Mutating a minibinder against an Rrf2 family regulator

The target was an Rrf2 family transcriptional regulator from the Bacteroidota/Chlorobiota group. Its site was largely helical, joining the N-terminal region to a stretch near the C-terminus, and it mixed hydrophobic and charged side chains.

Target sequence: MIKLSKKIEYGILALQYIAIHSDKIISAKEISEQMGIPYEFLSKTLQQLMKKGLIQSQQGIKGGYVLSKKPSDLTVKDIIIALEGKASFLDCFVSSKGLVCDRSPNCTIKNPMERLQSKVMQVFGTTTIEEIAAN

Starting binder: GKDRKTRRRRIIFNRLYRELLREARDSPLARRILRVVLREANENPDAYDPYIRFLEILRDELEEDRRFDRAERQ

Computed backbone of the complex, before any changes:
């Protein structure tokens, strides 16, 4: 199942803030204050995004972050994978219902569910953080 | 028959979809997911059951997310 976590939504907001202010070095404290994200939660999220290569810490500068990609190249799918580790609902969702990664064509409910999950991830793979803020 | 079952499932789907739109007004990610589900359900009107099931799961995730939000504000 797709995780609708606050971590993903806050990650999107943080990356958008960094993108908007790309001419400056942006601290976690500033993001927390400006975007209304709890500081401890934001700090952990930013560390995870950095470990996954979506942001970088500026060398020799305390508490500053920059994007590793252009805002038009950062997708919702990239953020989900970085923060949740995978599009984890595809096989695990079906498995949590008692089926172990079974792609049998005689499972009529499983096939539409897998198609839906694939379509959602396809949309997220073309949806940038720049685009989602506009709507 | 089949047409009657499909019509009843569409009614159930639409009611659940509208409920979720109201609950997802503060979640851009949830709204994008709902849009995809609606498109897929409309393109596959003979197979509403998995889409209804998906919306039920999504509702539970949104409710769990709102409980987390309240705990963070305390």
């Amino acid at each position: 199942m797709i995780k609708l976590s606050k971590k993903i939504e806050y990650g999107i907001l943080a990356l958008q803030y960094i993108a908007i202010h790309s001419d400056k070095i942006i601290s976690a404290k500033e993001i927390s204050e400006q975007m209304g994200i709890p500081y401890e939660f934001l700090s952990k999220t930013l560390q995870q995004l950095m470990k996954k290569g979506l942001i970088q810490s500026q060398q020799g500068i305390k508490g500053g972050y920059v994007l590793s990609k252009k805002p038009s190249d950062l997708t919702v799918k990239d953020i989900i994978i970085a923060l949740e580790g995978k599009a984890s609902f595809l096989d695990c969702f079906v498995s949590s219902k008692g089926l172990v990664c079974d792609r049998s064509p005689n499972c009529t409910i499983k096939n539409p569910m897998e198609r839906l999950q694939s379509k959602v991830m396809q949309v997220f793979g073309t949806t940038t953080i720049e685009e989602i803020a506009a709507n | 028959g089949k047409d009657r079952k499909t019509r009843r499932r569409r009614i159930i789907f639409n009611r659940l979809y509208r409920e979720l739109l109201r609950e997802a007004r503060d979640s851009p990610l949830a709204r994008r997911i709902l849009r995809v589900v609606l498109r897929e359900a409309n393109e596959n009107p003979d197979a509403y059951d998995p889409y209804i099931r998906f919306l039920e799961i999504l509702r539970d995730e949104l409710e769990e997310d709102r409980r987390f939000d309240r705990a963070e504000r305390q």

All structures and outcomes here came from computer prediction, and none was confirmed by experiment. The 74-residue starting binder could not be placed on the target with confidence. Each variant was made from, and compared with, the best design so far, called the working design.

1. L29K replaced Leu29 in the binder's second helix, which had no dependable contacts to assess. The mutation was computed to be unfavorable and was dropped. The complex remained uncertain with lysine, so the contacts offered no explanation.

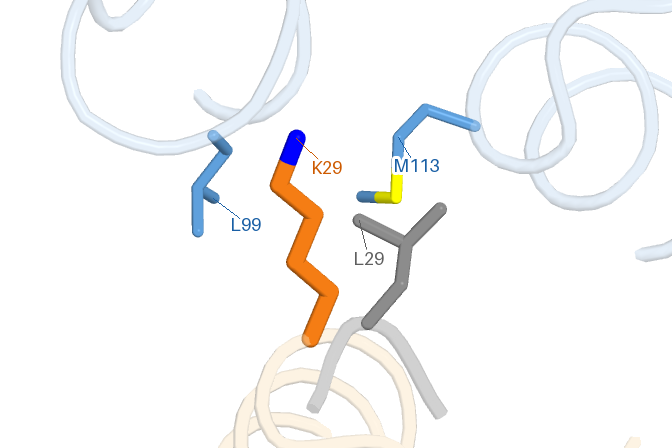
L29K near target Leu99 and Met113, with the old binder overlaid on the new pose, the old side chain gray, the new one orange and target residues blue. Dashes in these pictures mark polar contacts in a single prediction; the text counts only contacts that most of the models share.

2. F54N exchanged Phe54 in the third helix, also without known partners, for a small polar residue. The calculation disfavored it, and phenylalanine stayed. Again no reliable binding mode emerged from which to read a cause.

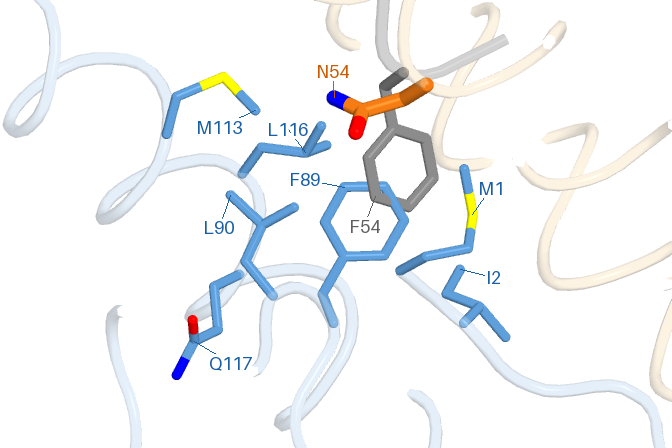
F54N with target Met1, Met113, Leu116 and Gln117.

3. D65Y put tyrosine in place of Asp65, another third-helix residue with no established contacts. This variant was predicted to bind more tightly and became the working design. The binder now had a credible position, with Tyr65 against target Lys6 and Glu9. Removing a negative charge near Glu9 and adding packing surface may both have helped.

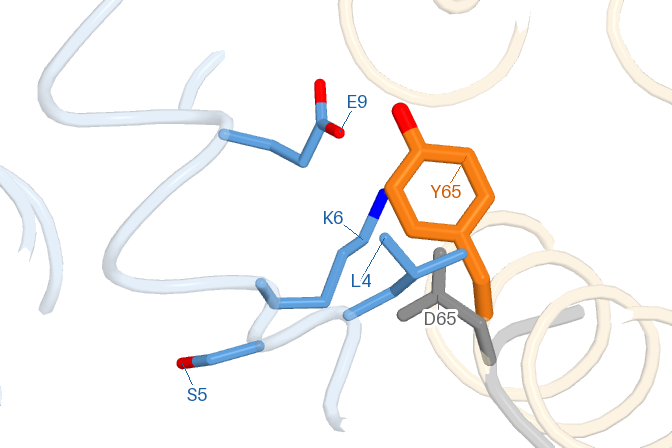
D65Y with target Leu4, Ser5, Lys6 and Glu9.

4. E61Q neutralized Glu61, which lay against target Leu4 from the third helix. The change was expected to help and was kept. Gln61 formed a hydrogen bond to the backbone of target Ile2. Unlike glutamate, glutamine can donate hydrogen bonds as well as accept them, which probably suited this stretch of backbone.

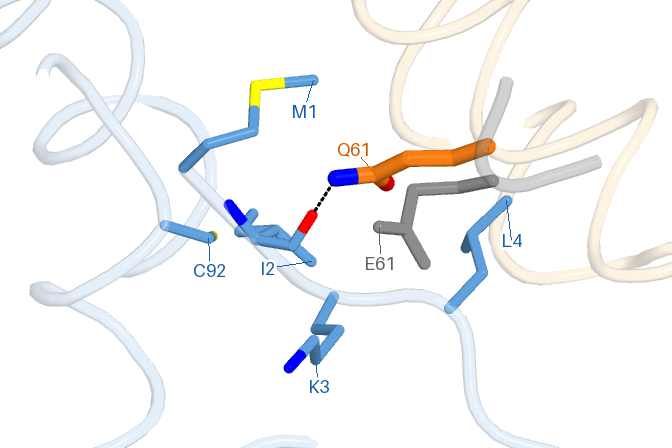
E61Q with target Met1, Ile2, Lys3 and Leu4.

5. L29V shortened Leu29, by now nestled among target Leu4, Ile8, Glu9, Ile12, Val76, Phe124 and Ile132. Weaker binding was predicted, so leucine remained. Valine reached only Leu4, Glu9 and Phe124, and apparently left part of this mostly hydrophobic pocket unfilled.

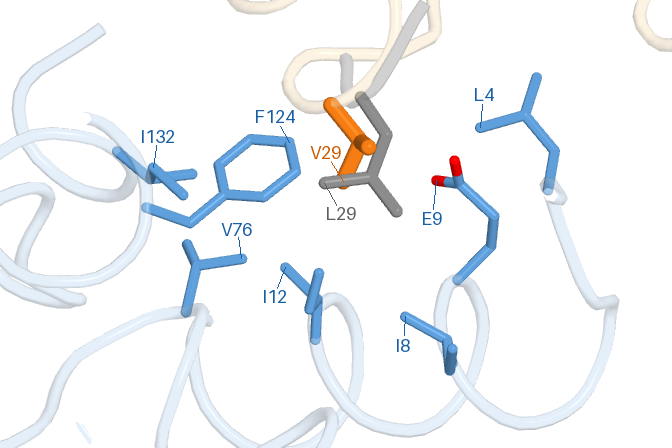
L29V with target Leu4, Ile8, Ile12, Val76, Phe124 and Ile132.

6. L62M altered Leu62, a third-helix neighbor of target Leu4. It was predicted to be tolerated, with no real gain, and was not adopted. Methionine only grazed Leu4, suggesting that this contact contributed little.

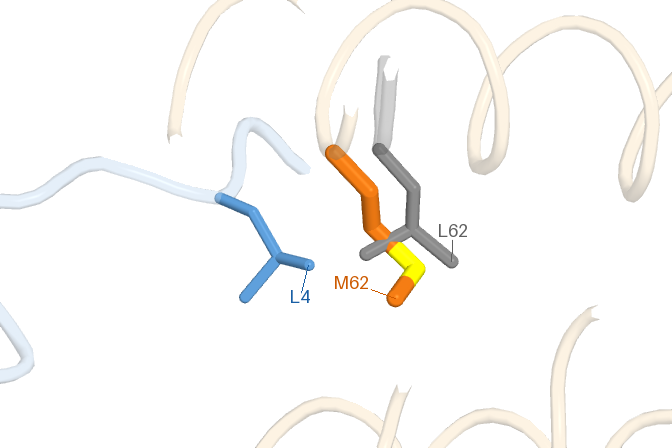
L62M beside target Leu4.

7. I57N made a polar residue of Ile57, which rested on target Met1 from the third helix. The calculation was essentially indifferent, and isoleucine stayed. Asparagine also met Met1, so hydrophobicity seemed unnecessary here.

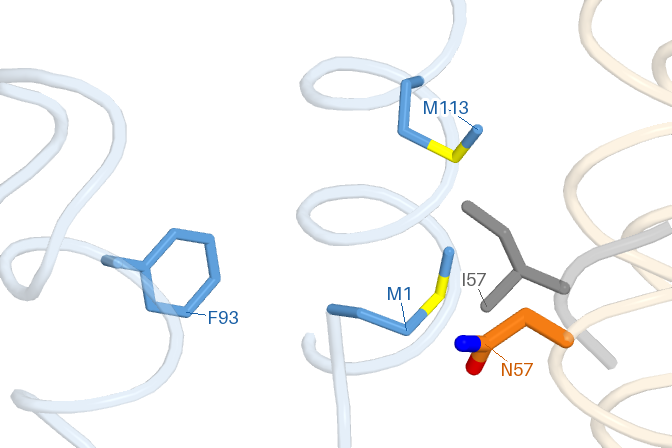
I57N with target Met1, Phe93 and Met113.

8. F54Y added a hydroxyl to Phe54, whose ring now sat against target Met113 and Leu116. The mutation was computed to be favorable and joined the working design. Tyr54 kept both contacts, reached target Met1 and hydrogen-bonded to Gln117. The hydroxyl probably supplied a polar link without sacrificing the ring's packing.

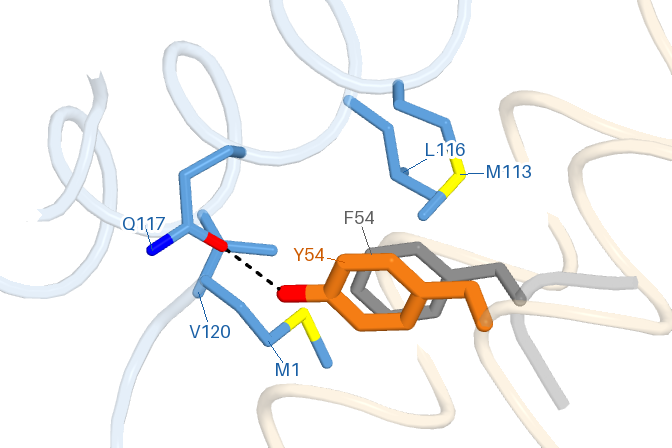
F54Y with target Met1, Met113, Leu116 and Gln117.

9. V36D/R53M/Y54V changed both the second and third helices. Val36 had touched target Lys119, Val120 and Val123, Arg53 had no consistent partner, and Tyr54 had engaged Met1, Met113, Leu116 and Gln117. The combination was predicted to be severely damaging and was discarded. The binder could no longer be positioned reliably. A charge against the target's valines and the missing ring were both plausible causes, but this variant could not separate them.

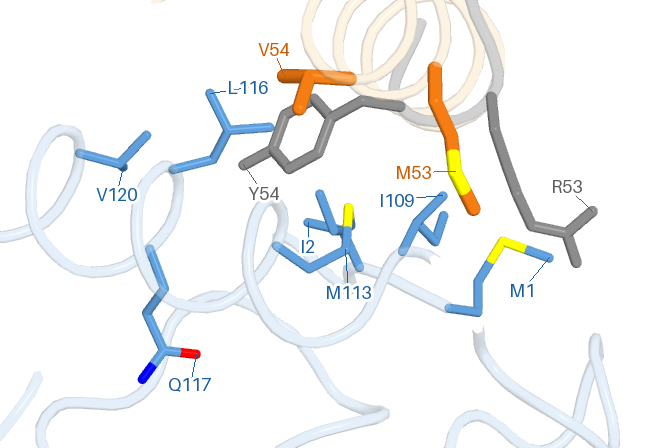
R53M and Y54V with target Met1, Met113, Leu116 and Gln117.

10. Y54I changed Tyr54 alone, with its packing on target Met1, Met113 and Leu116 and its hydrogen bond to Gln117. Binding was predicted to be much weaker, and tyrosine was retained. Isoleucine held Met113 and Leu116 but lost the others. Contacts also shifted elsewhere, with binder Leu29 leaving target Leu4, Val76 and Ile132. Hydrophobicity alone seemed a poor substitute for tyrosine's reach and hydroxyl.

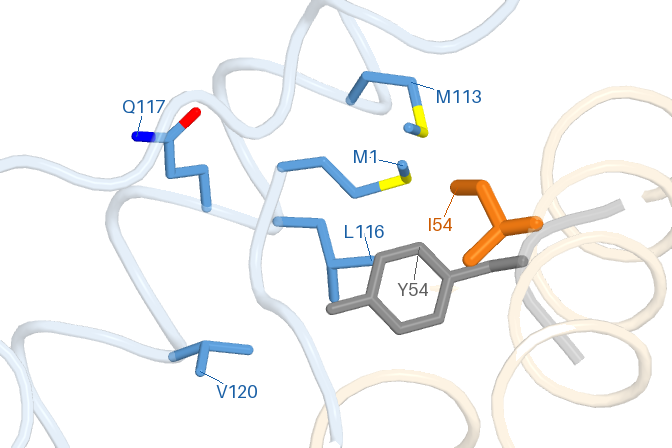
Y54I with target Met1, Met113, Leu116 and Gln117.

11. R32F/L58Y introduced aromatic rings at second-helix Arg32, which lay along target Phe124, Thr127 and Ile132, and third-helix Leu58, which met Leu4. The calculation strongly disfavored the pair, and neither was kept. Phe32 touched target Val123, Phe124 and Ile132, while Tyr58 merely brushed Met1 and Leu4. Binder Pro28, Leu29 and Ile33 also lost contacts, so either ring may have disturbed the fit of the second helix.

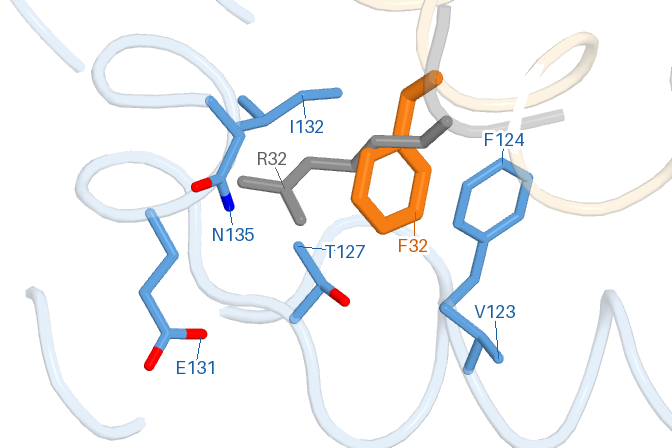
R32F with target Val123, Phe124, Thr127 and Ile132.

12. P28I/A47D replaced Pro28, which touched target Ile132 from the start of the second helix, and Ala47, a loop residue with no lasting contact. Together they were predicted to be advantageous and were carried forward. Ile28 leaned on target Ile12, and the backbones of binder Ile28 and Leu29 both hydrogen-bonded to target Glu9, although the helix gave up contacts with Ile132 and Val76. Asp47 had no steady partner. Replacing proline frees a backbone NH, which could explain the gain, but neither mutation was tested alone.

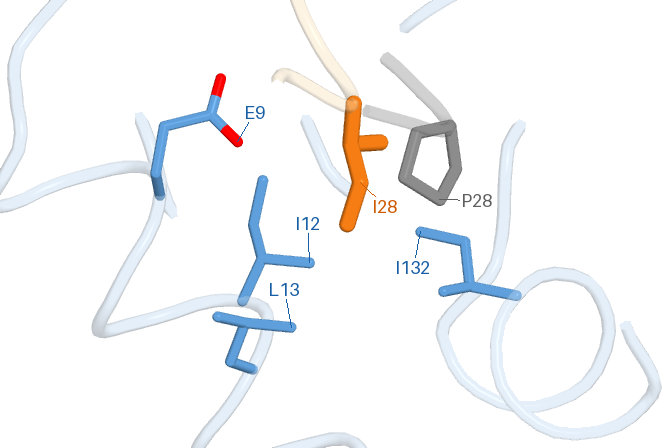
P28I with target Glu9, Ile12, Leu13 and Ile132.

13. E40L removed the charge of second-helix Glu40, which formed a salt bridge with target Arg115 and lay against Leu116 and Lys119. This was expected to hurt, and glutamate stayed. Leucine kept only Lys119, and binder Val36 and Phe68 lost their respective contacts with target Lys119 and Phe41. This basic patch appeared to prefer an acidic partner.

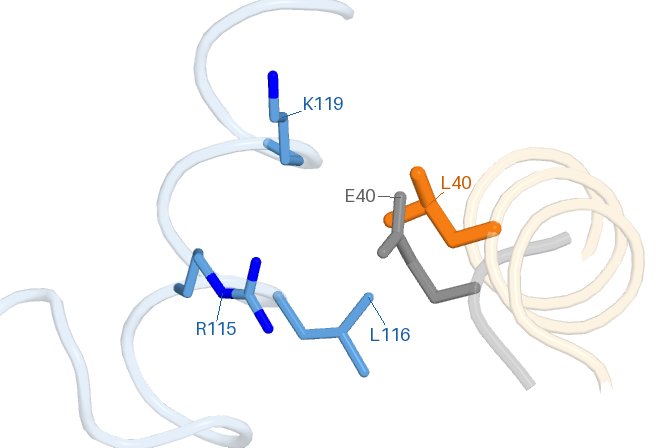
E40L with target Arg115, Leu116 and Lys119.

14. L29V/Y54L changed Leu29, then among target Leu4, Ile8, Glu9, Ile12 and Phe124, along with Tyr54, which touched Leu116 and hydrogen-bonded to Gln117. The variant was computed to be highly unfavorable and was set aside. Val29 kept the backbone bond to Glu9 but lost Ile8 and Ile12, while Leu54 met Met113 and Leu116 without bonding to Gln117. Both losses echoed earlier single mutations, so each probably contributed.

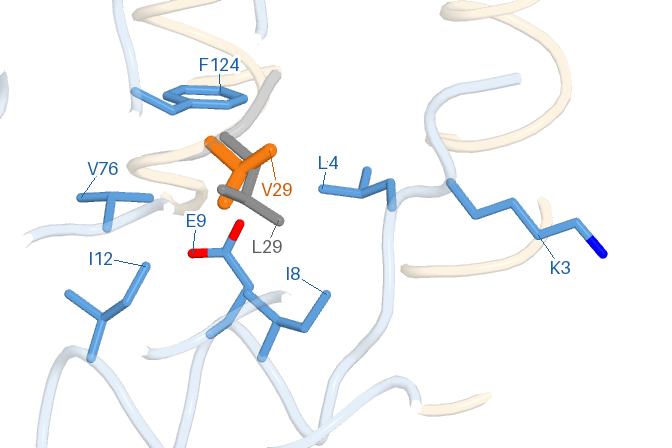
L29V with target Leu4, Ile8, Glu9, Ile12 and Phe124.

15. P50A/E72L altered opposite ends of the third helix, where Pro50 touched target Pro112 and Glu72 hydrogen-bonded to Tyr10. The calculation favored this variant, making it the working design. Ala50 still met Pro112, and Leu72 settled against target Tyr10, Pro38 and Phe41. Binder Asp69 took over the bond to Tyr10, while Asp47 gained contact with Pro112 and a salt bridge to Arg115. Leucine plausibly suited the ring-lined patch, though the benefit could have come from either end.

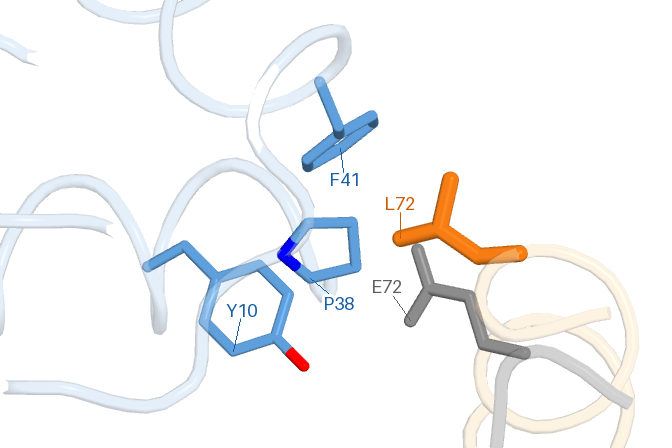
E72L with target Tyr10, Pro38 and Phe41.

16. L20V/Y65L/R73H began with first-helix Leu20, which had no regular target contact. Tyr65 had spanned target Leu4, Ser5, Lys6 and Glu9, hydrogen-bonding to Lys6, while third-helix Arg73 had touched Pro38 and bonded to Tyr10 and the Gly36 backbone. Tighter binding was predicted, and all three were kept. Val20 found no partner, Leu65 packed along Leu4, Ser5 and Lys6, and His73 retained Gly36 and Pro38. Contacts were mostly lost, so they did not explain the gain, but position 65 evidently did not require a ring.

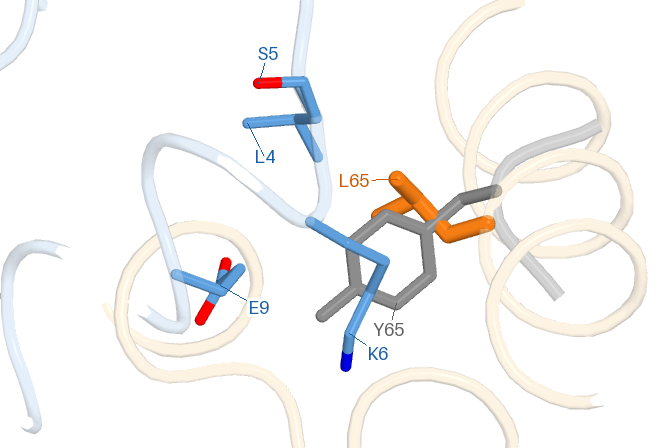
Y65L with target Leu4, Ser5, Lys6 and Glu9.

17. Y51W enlarged third-helix Tyr51, which hydrogen-bonded to target Arg115 and rested on Leu116. The mutation was computed to be about neutral and was not taken up. Tryptophan lost the bond but touched target Pro112 as well as Leu116, perhaps an even trade.

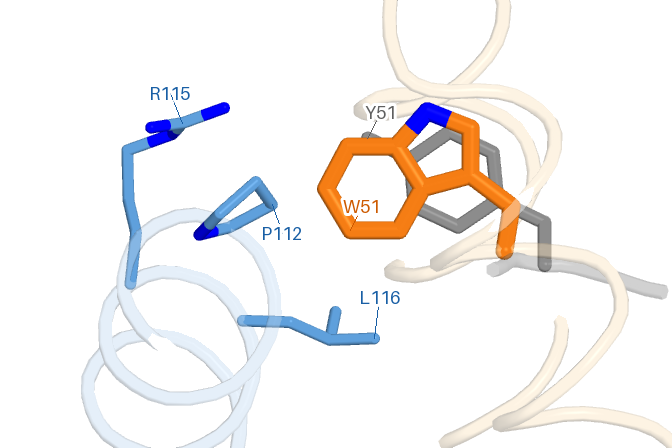
Y51W with target Pro112, Arg115 and Leu116.

18. R39E/N44S/L62V changed second-helix Arg39, loop residue Asn44 and third-helix Leu62, which only skimmed target Val123, Arg115 and Leu4, respectively. The set was predicted to be very damaging and was rejected. Ser44 still skimmed Arg115, while Glu39 and Val62 had no stable partners. The binder shifted, with Ser27 losing its hydrogen bond to target Glu9 and Leu29 leaving Leu4 and Glu9. These peripheral residues may have supported the fit indirectly, but no single mutation could be blamed.

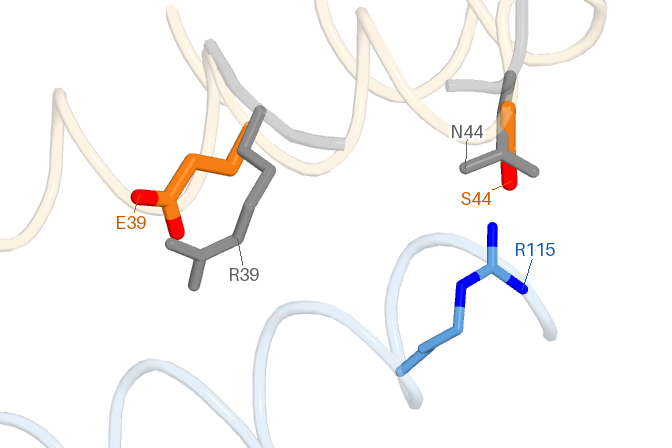
R39E and N44S with target Arg115, the old binder overlaid on the new pose.

The best design overall was variant 16, carrying L20V/P28I/A47D/P50A/F54Y/E61Q/D65L/E72L/R73H. It was computed to be far more favorable than the start, and its interface was predicted with confidence.

Final binder: GKDRKTRRRRIIFNRLYREVLREARDSILARRILRVVLREANENPDDYDAYIRYLEILRDQLEELRRFDRALHQ

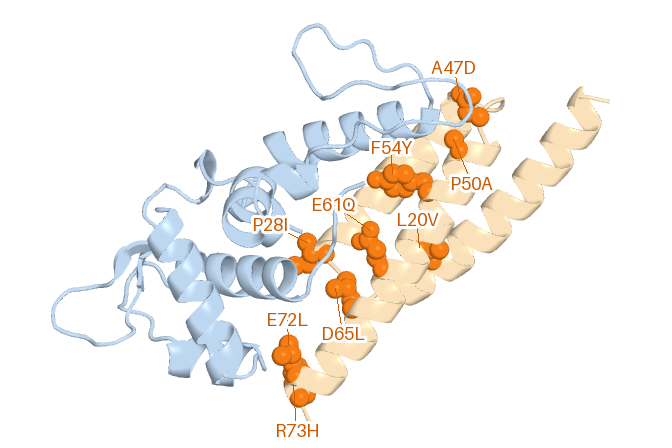
The final complex, with the target pale blue, the binder pale orange and side chains that differ from the start as orange spheres.

The predictions favored an interface carried by the binder's second and third helices. Position 29 did best with leucine, reaching toward target Leu4, Ile12 and Phe124. Position 54 did best with tyrosine against target Met1, Met113, Leu116 and Gln117, although its hydrogen bond to Gln117 was absent from the final model. Binder Ile33, Val36 and Val37 extended the hydrophobic contact along the target helix bearing Leu116 and Val120.

Around this core, the calculations preferred glutamate at binder position 40 facing target Arg115 and Lys119, glutamine at 61 for the target's N-terminal backbone, and an uncharged packing residue at 65. A free backbone NH at 28 near target Glu9, aspartate at 47 near Arg115 and leucine at 72 against Phe41 were favored only within combinations. Positions 51, 57 and 62 each tolerated an alternative.

The predictions argued against shortening binder Leu29, swapping Tyr54 for an aliphatic side chain or making Glu40 hydrophobic. They also disfavored adding rings at both 32 and 58, and suggested caution in changing several peripheral residues at once.